# Swapping residues in a nanobody against MraZ

The target is the transcriptional regulator MraZ from Chloroflexota, possibly a single domain of it: MFWGEYSHHLDDKGRLIIPARFRPHLSQGAILTRGLDQNLVIYPSDAWQAVTERLNQMPITHPTARALRRLLFSGAVELSLDRQGRMLIPGYLRAYAELRDEVLIAGMETFLELWEPSGWQATLEDVPHTLAETLHLVELGL

The starting nanobody, numbered sequentially rather than by an antibody scheme: EVQLVESGGGVVQPGGSLRLSCVASRIPVGYYSFAWYRQTPGNQRDWLATILFKGTLNYADSVKGRFTVSRDNAKNTVYLQMNSLRPEDTALYYCRDEDDDYWGQGTLVTVSS

The two are predicted to dock like this:
Amino acid sequence: MFWGEYSHHLDDKGRLIIPARFRPHLSQGAILTRGLDQNLVIYPSDAWQAVTERLNQMPITHPTARALRRLLFSGAVELSLDRQGRMLIPGYLRAYAELRDEVLIAGMETFLELWEPSGWQATLEDVPHTLAETLHLVELGL
Amino acid sequence: EVQLVESGGGVVQPGGSLRLSCVASRIPVGYYSFAWYRQTPGNQRDWLATILFKGTLNYADSVKGRFTVSRDNAKNTVYLQMNSLRPEDTALYYCRDEDDDYWGQGTLVTVSS
Repeated sequence: MFWGEYSHHLDDKGRLIIPARFRPHLSQGAILTRGLDQNLVIYPSDAWQAVTERLNQMPITHPTARALRRLLFSGAVELSLDRQGRMLIPGYLRAYAELRDEVLIAGMETFLELWEPSGWQATLEDVPHTLAETLHLVELGL
Repeated sequence: EVQLVESGGGVVQPGGSLRLSCVASRIPVGYYSFAWYRQTPGNQRDWLATILFKGTLNYADSVKGRFTVSRDNAKNTVYLQMNSLRPEDTALYYCRDEDDDYWGQGTLVTVSS
């Protein structure tokens, strides 16, 4: 399970320490790719398989389906952790998410998000407004 | 597409100086690591210098103290300042995006008296 917020700094080679508690869940294979909010996402194998299956069921004639496939599949790399639990974030992914140094790592229960910290803070400041708008459309079992 | 364009090469006397430029398209140089290489006829490309994306600089022993790599994010350009040039520095000079393995076409430097 991926819960909590963590912060680490990229090293000079663009490697990021993954919190030790998450590493066993990534050892069976994981994918790093672009997220929908100018952020990055780490999907464990099961979560990635679910995303892939859903996207493959969307009609390719839909512009949204093509955009999602370009965003997620063309950006995807297999995650590889070194002996110190660091992963390399490729340059094009660092540029997409504007990652220069500090990276906010957010647990999303089944996957991880990686954020530039000011971008993350902006999403938190907007959460009460967004939830008010969506709760009229979707019921939460809270 | 990503393109790297080197310039600033030319003919210079021994002891002279040149500054090479590498202008990048489609990628912001501040998020990437870059390196300079050179090649003489019949030989493989030799690594000279690297600027890592956070700014750490590394140099080959053959050029340490004479060459300086730098970057200007506003101009989206990577530089190689070459001082105290020697005839053995005559070569075709390339910049390379070390993260995604893109190469420029090269710029020729000739050091001769």

All structures and binding effects here are model predictions, and experiments might show something different.

## Design 1: Tyr31→Glu and Thr56→Ser

With Tyr31→Glu in CDR1 and Thr56→Ser in CDR2, the nanobody is far less likely to bind, by the model. In the starting design, our first reference, Tyr31 rests against the target's Arg94, Ala95, Glu98, Leu99 and Arg100. It also hydrogen bonds to Arg100 and, through its own backbone, to Arg94. Thr56 hydrogen bonds to the target's Asp12.

The variant has no reliable placement on the target, so its new contacts cannot be read. Serine keeps a hydroxyl, while glutamate trades a broad ring for a charge near the target's Glu98. That makes position 31 the likelier culprit, though the swaps are not separated.

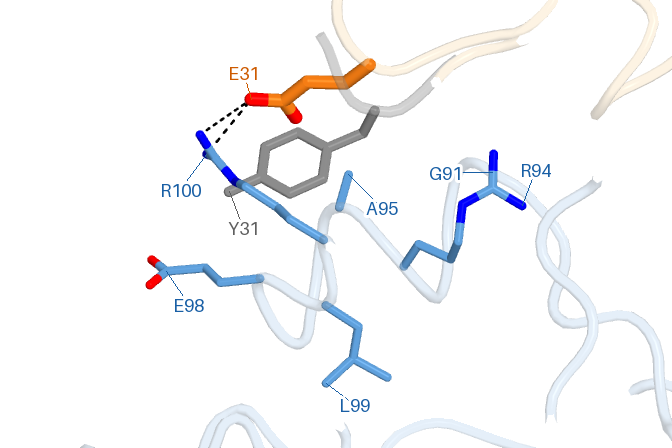
Tyr31→Glu beside the target's Arg94, Ala95, Glu98, Leu99 and Arg100, with the old side chain in gray, the new one in orange and target residues in blue. In every panel, a dashed line is a polar contact in that particular model; some don't hold up in repeat predictions, and the text doesn't count them.

## Design 2: Tyr31→Thr and Tyr32→Arg

Two CDR1 swaps, Tyr31→Thr and Tyr32→Arg, are together predicted to impair binding severely. The reference's Tyr32 lies along a target helix, touching Gly91, Tyr92 and Ala95 and hydrogen bonding to the backbone of Tyr92.

Again the model cannot settle on a bound arrangement. Threonine is probably too short to cover what Tyr31 covers, and arginine would bring a positive charge near the target's Arg94. Either could contribute.

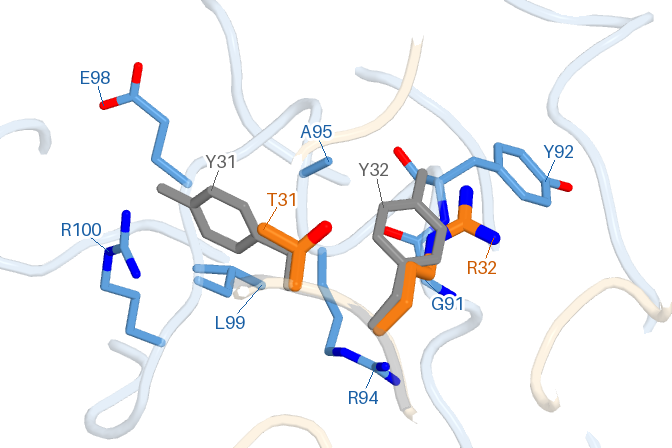
Tyr31→Thr and Tyr32→Arg, overlaid on the reference's pose, with the target's Gly91, Tyr92, Arg94, Ala95 and Arg100.

## Design 3: Gly30→Glu and Asp99→Glu

The design with Gly30→Glu in CDR1 and Asp99→Glu in CDR3 is predicted to bind more tightly. Gly30 only grazes the target's Arg100, whereas Glu30 forms a salt bridge with it. At binder position 99, the longer glutamate keeps the salt bridge to the target's Arg94 and replaces simple contact with Gly91 by a hydrogen bond to its backbone. Nearby, the nanobody's Tyr32 loses touch with Ala95.

Each of the two target arginines now has an acidic partner, a plausible source of the gain, although neither swap can be credited alone. Both carry forward into the new reference.

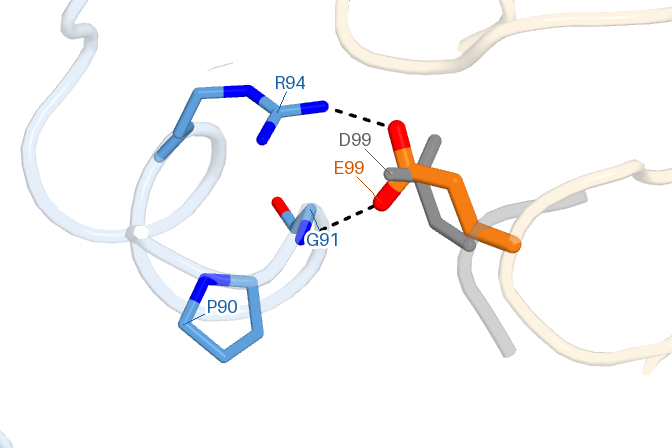
Asp99→Glu with the target's Pro90, Gly91 and Arg94.

## Design 4: Tyr32→Asn

Changing CDR1 by Tyr32→Asn is computed to be unfavorable. The tyrosine sits against the target's Gly91 and hydrogen bonds to the backbone of Tyr92, while the asparagine merely brushes Gly91 and Arg94.

Glycine leaves a flat spot on a helix where a ring can lie close. Asparagine can form hydrogen bonds too, but it seems to lack the reach and surface needed here. Tyr32 stays.

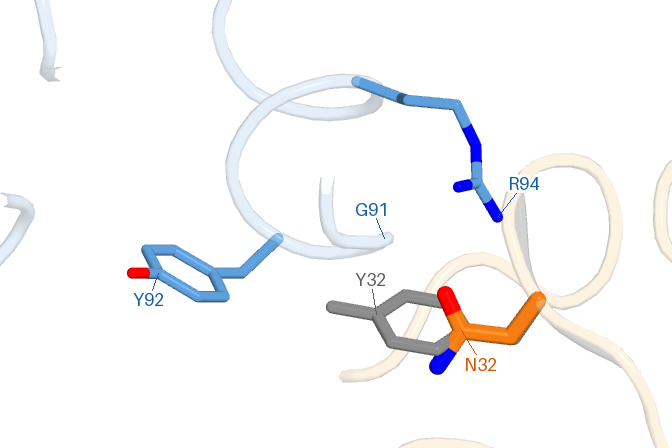
Tyr32→Asn with the target's Gly91, Tyr92 and Arg94.

## Design 5: Lys54→Arg

With Lys54→Arg in CDR2, the nanobody is predicted to bind more weakly. Lys54 hydrogen bonds to the backbone of the target's Leu10, touches Asp11, Asp12 and Asp101, and forms a salt bridge with Asp101. Arginine keeps all of this, adding contact with Leu10 and a hydrogen bond to the backbone of Arg100.

These contacts do not explain the loss, a reminder that more interactions need not mean a better design. The reference keeps lysine.

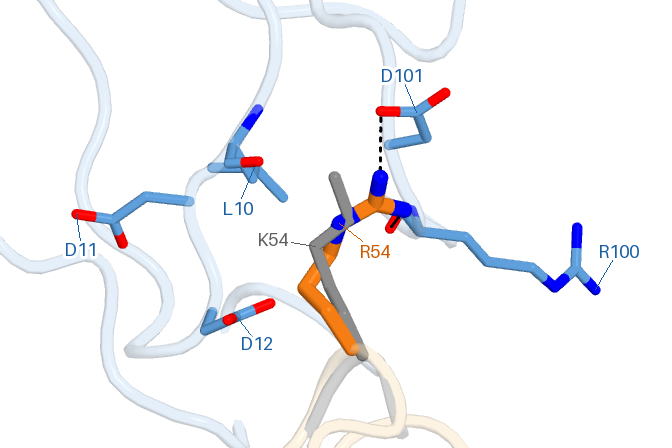
Lys54→Arg among the target's Leu10, Asp11, Asp12, Arg100 and Asp101.

## Design 6: Tyr32→Trp and Phe53→Val

Pairing Tyr32→Trp in CDR1 with Phe53→Val in CDR2 makes the design less likely to bind, by the model. Tryptophan covers more of the target helix, touching Gly91, Tyr92 and Ala95, but loses tyrosine's hydrogen bond to the Tyr92 backbone. Phe53 spans the target's Leu10, Gly14, Arg94 and Arg100. Valine gives up that packing and makes only a backbone-to-backbone hydrogen bond with Asp12.

The larger ring at 32 apparently cannot make up for these losses, though each swap's share is unknown. Neither is kept.

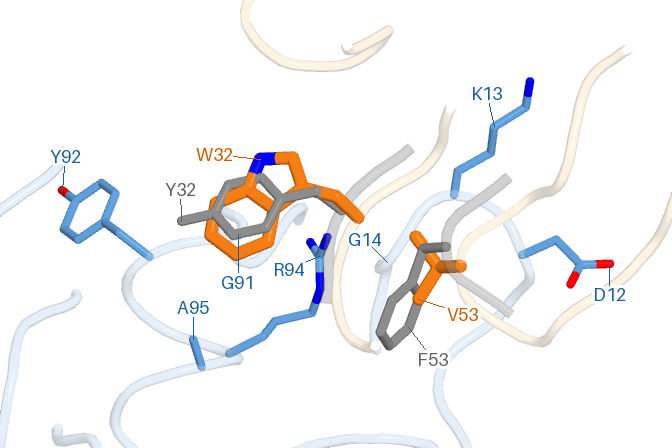
Tyr32→Trp and Phe53→Val with the target's Asp12, Gly14, Gly91, Tyr92, Arg94 and Ala95.

## Design 7: Tyr31→Leu and Lys54→Arg

Combining Tyr31→Leu in CDR1 with Lys54→Arg in CDR2 is computed to be highly unfavorable. In the reference, Tyr31 covers the target from Arg94 to Arg100 and Lys54 pairs with its Asp101. The variant yields no trustworthy complex for comparison.

Arg54 alone, in design 5, carries a smaller penalty and still docks, which points to Leu31 as the added damage. Leucine is hydrophobic but has neither a flat ring nor a hydroxyl, so greasiness alone seems insufficient.

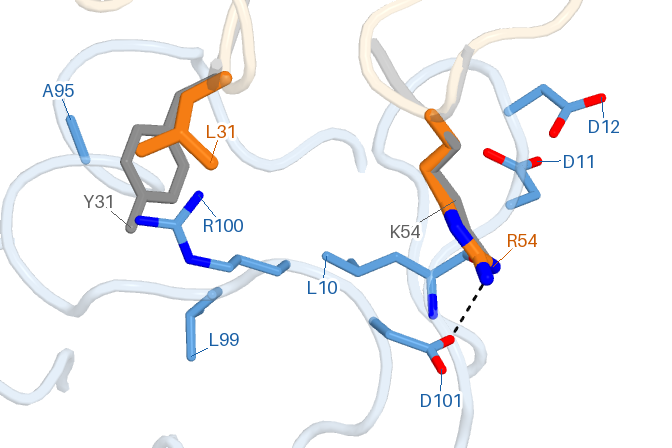
Tyr31→Leu and Lys54→Arg with the target's Leu10, Asp12, Ala95, Leu99, Arg100 and Asp101.

## Design 8: Tyr31→Arg and Phe53→Asn

The nanobody carrying Tyr31→Arg in CDR1 and Phe53→Asn in CDR2 is predicted to bind much more weakly. Both original rings lean on the target's Arg94 and Arg100, and without them no convincing binding position emerges.

Arginine would put a like charge beside those residues, and asparagine offers little nonpolar surface. The blame cannot be divided, but every design lacking Tyr31 has now fared very poorly in the model.

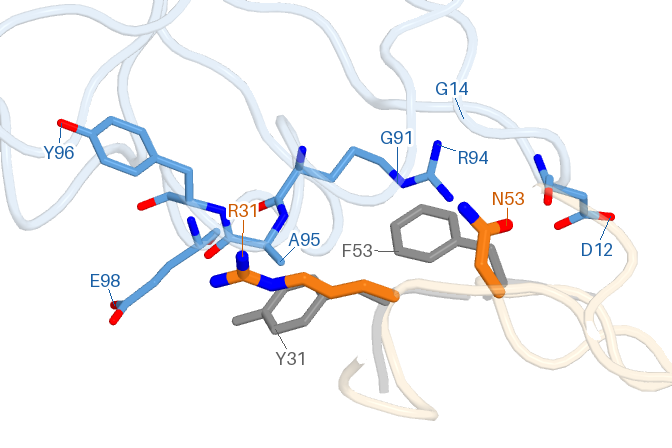
Tyr31→Arg and Phe53→Asn, overlaid on the reference's pose, with the target's Asp12, Gly14, Arg94, Ala95 and Glu98.

## Design 9: Asn58→Lys

The CDR2 swap Asn58→Lys leaves predicted binding about the same. Neither side chain makes lasting contact with the target, so the added charge probably has no partner within reach. The reference is unchanged.

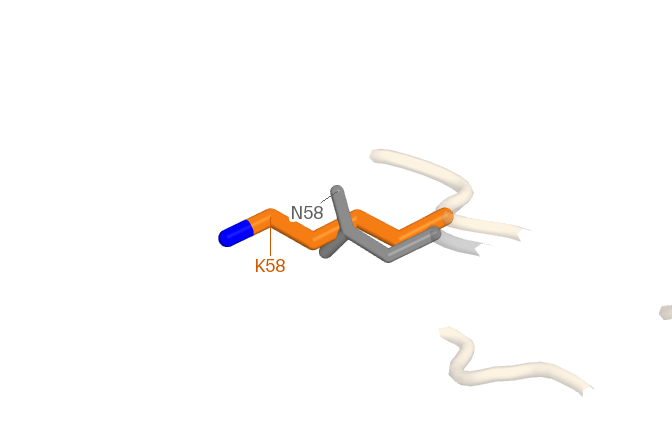
Asn58→Lys, with no target residue close enough to draw.

## Design 10: Leu52→Tyr

Leu52→Tyr, also in CDR2, is predicted to improve binding. Both leucine and tyrosine rest against the target's Asp12. After the swap, the nanobody's Thr56 also presses against Asp12, to which it already hydrogen bonds.

The broader, more polar tyrosine may fit this charged loop better and help seat CDR2 around it, but the small change in contacts only partly explains the gain. Tyr52 joins Glu30 and Glu99 in the new reference.

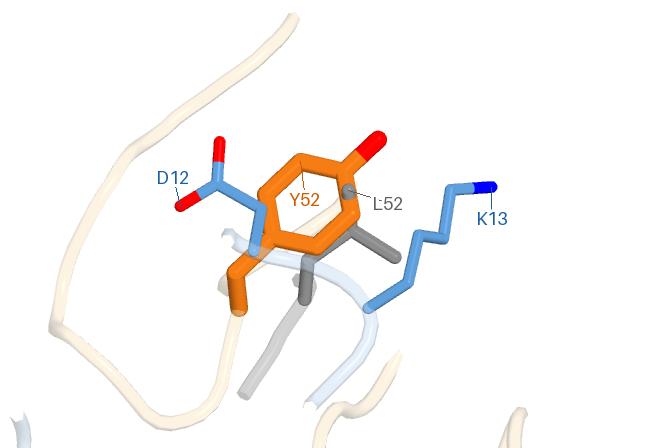
Leu52→Tyr beside the target's Asp12 and Lys13.

## Design 11: Ser33→Asn

With Ser33→Asn in CDR1, the design is about as likely to bind as the reference, by the model. Serine scarcely reaches the target's Asp12, while the longer asparagine hydrogen bonds to its backbone.

Polar groups must give up water to bond with each other, which may cancel the benefit. Ser33 remains.

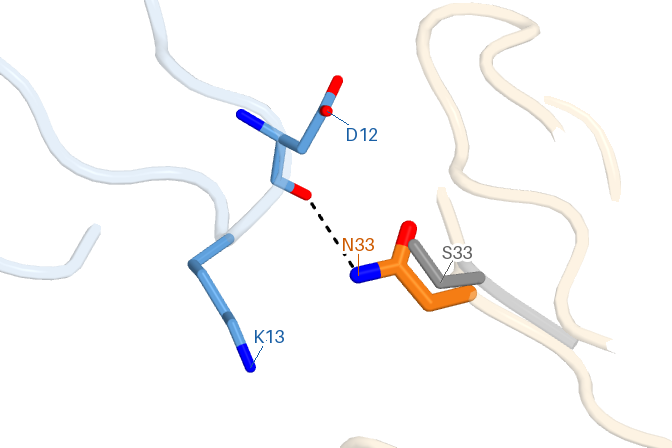
Ser33→Asn beside the target's Asp12 and Lys13.

## Design 12: Phe53→Leu

In CDR2, Phe53→Leu is predicted to impair binding. Leucine still touches the target's Leu10, Asp12 and Arg94, but loses phenylalanine's contacts with Gly14 and Arg100.

Other nanobody residues shift as well. Tyr31 loses its hydrogen bond to Arg100, Lys54 no longer packs against the target's Asp101, and Thr56 stops packing against Asp12. New hydrogen bonds, from Tyr32 to the Gly91 backbone and from the Lys54 backbone to Asp12, do not appear to compensate. The phenyl ring seems to fill the space between two target segments and steady its neighbors, a reading that also fits the valine and asparagine designs. Phe53 is retained.

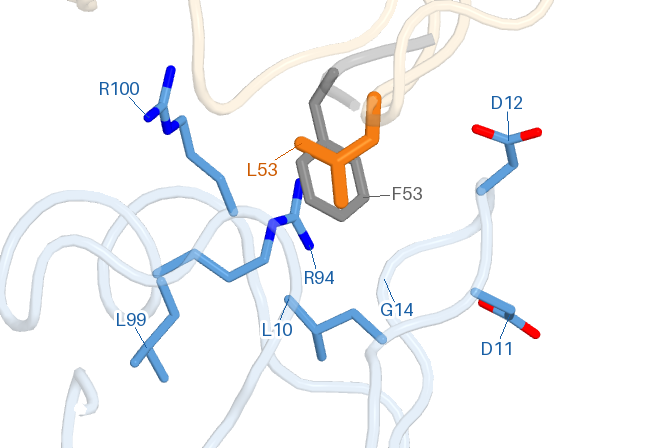
Phe53→Leu among the target's Leu10, Asp12, Gly14, Arg94 and Arg100.

## Design 13: Thr56→Lys

The computed effect of Thr56→Lys in CDR2 is roughly neutral. Both residues lie against the target's Asp12, and lysine exchanges threonine's hydrogen bond for a salt bridge.

The charge suits aspartate, but holding a long, flexible side chain in place may cost as much as it returns. The reference keeps threonine.

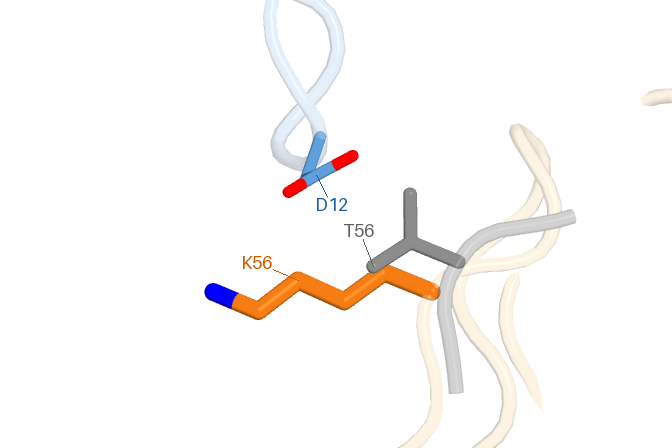
Thr56→Lys beside the target's Asp12.

## Design 14: Lys54→Arg and Asp101→Asn

Together, Lys54→Arg in CDR2 and Asp101→Asn in the nanobody's CDR3 make little difference to predicted binding. Arg54 keeps the hydrogen bond to the target's Leu10 backbone and the salt bridge to the target's Asp101. It trades packing on that aspartate for contact with Asp11 and adds a salt bridge to Asp12. The nanobody's own residue 101 has no consistent target contact in either form.

The penalty from design 5 is absent, but this design differs by both Tyr52 and Asn101, so the cause is unclear. Neither swap is adopted.

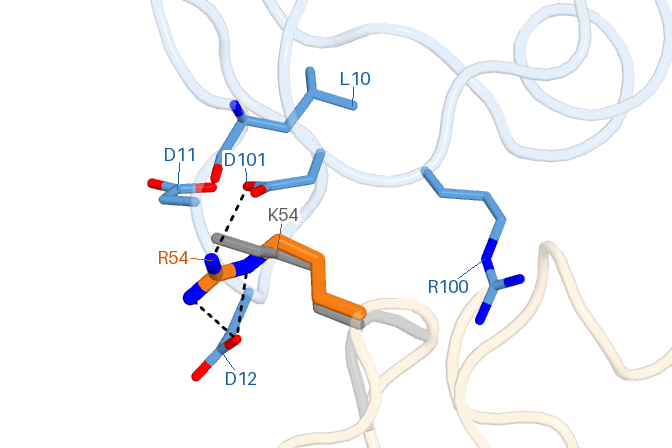
Lys54→Arg with the target's Leu10, Asp11, Asp12, Arg100 and Asp101.

## Design 15: Asn58→Lys

Tried now on the reference containing Tyr52, Asn58→Lys is computed to be neither favorable nor unfavorable. This CDR2 position still sits clear of the target with either side chain, and asparagine stays.

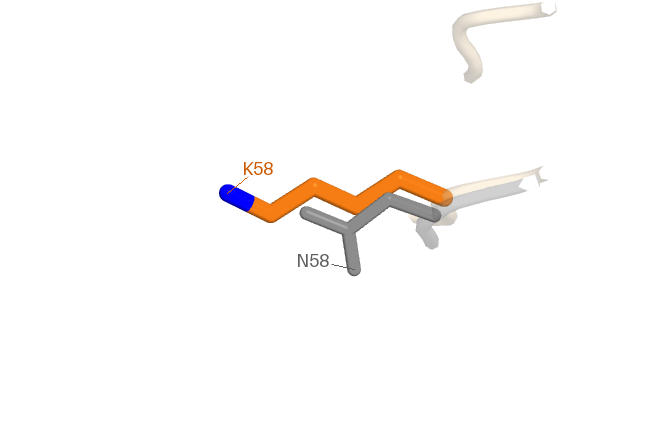
Asn58→Lys, with no target residue near enough to appear.

## Design 16: Ser33→Asn and Asn58→Lys

The design joining Ser33→Asn in CDR1 with Asn58→Lys in CDR2 is predicted to bind about as tightly as the reference. Asn33 again turns serine's faint contact into a hydrogen bond with the backbone of the target's Asp12, while position 58 remains out of reach. Two individually neutral swaps stay neutral together, and neither carries forward.

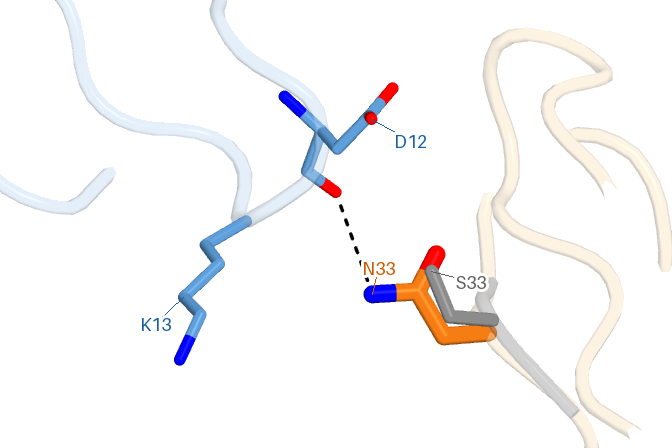
Ser33→Asn with the target's Asp12 and Lys13.

## The best design and what MraZ asks of a binder

Design 10, carrying Gly30→Glu, Leu52→Tyr and Asp99→Glu, is the best overall. It is predicted to bind more tightly than the starting nanobody, with moderate confidence in the modelled interface.

Its sequence is: EVQLVESGGGVVQPGGSLRLSCVASRIPVEYYSFAWYRQTPGNQRDWLATIYFKGTLNYADSVKGRFTVSRDNAKNTVYLQMNSLRPEDTALYYCRDEEDDYWGQGTLVTVSS

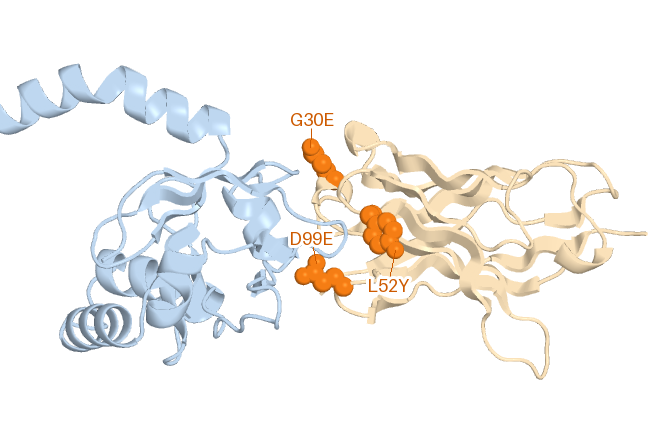
The whole final complex, with the target in pale blue, the nanobody in pale orange and side chains that differ from the start as orange spheres.

The predictions favor an aromatic center. Binder Tyr31 and Phe53 both lie against the target's Arg94 and Arg100, with Phe53 reaching across to Leu10 and Gly14. Tyr32 supplies a ring over Gly91 and a hydrogen bond to the Tyr92 backbone. Shrinking 32 or 53 is unfavorable in the model even as a single swap. Every replacement of Tyr31 comes with a large predicted loss, though always alongside a second change.

Around that center, the model favors matched charges: glutamates at binder positions 30 and 99, tested only as a pair, facing Arg100 and Arg94, and lysine at 54 facing the target's Asp101. Against the target's Asp12, it prefers tyrosine to leucine at 52 and accepts threonine or lysine at 56.

The predictions argue against trading the central rings for smaller or charged side chains. They also show no gain from arginine at 54, an extra hydrogen bond at 33, or a positive charge at the distant position 58.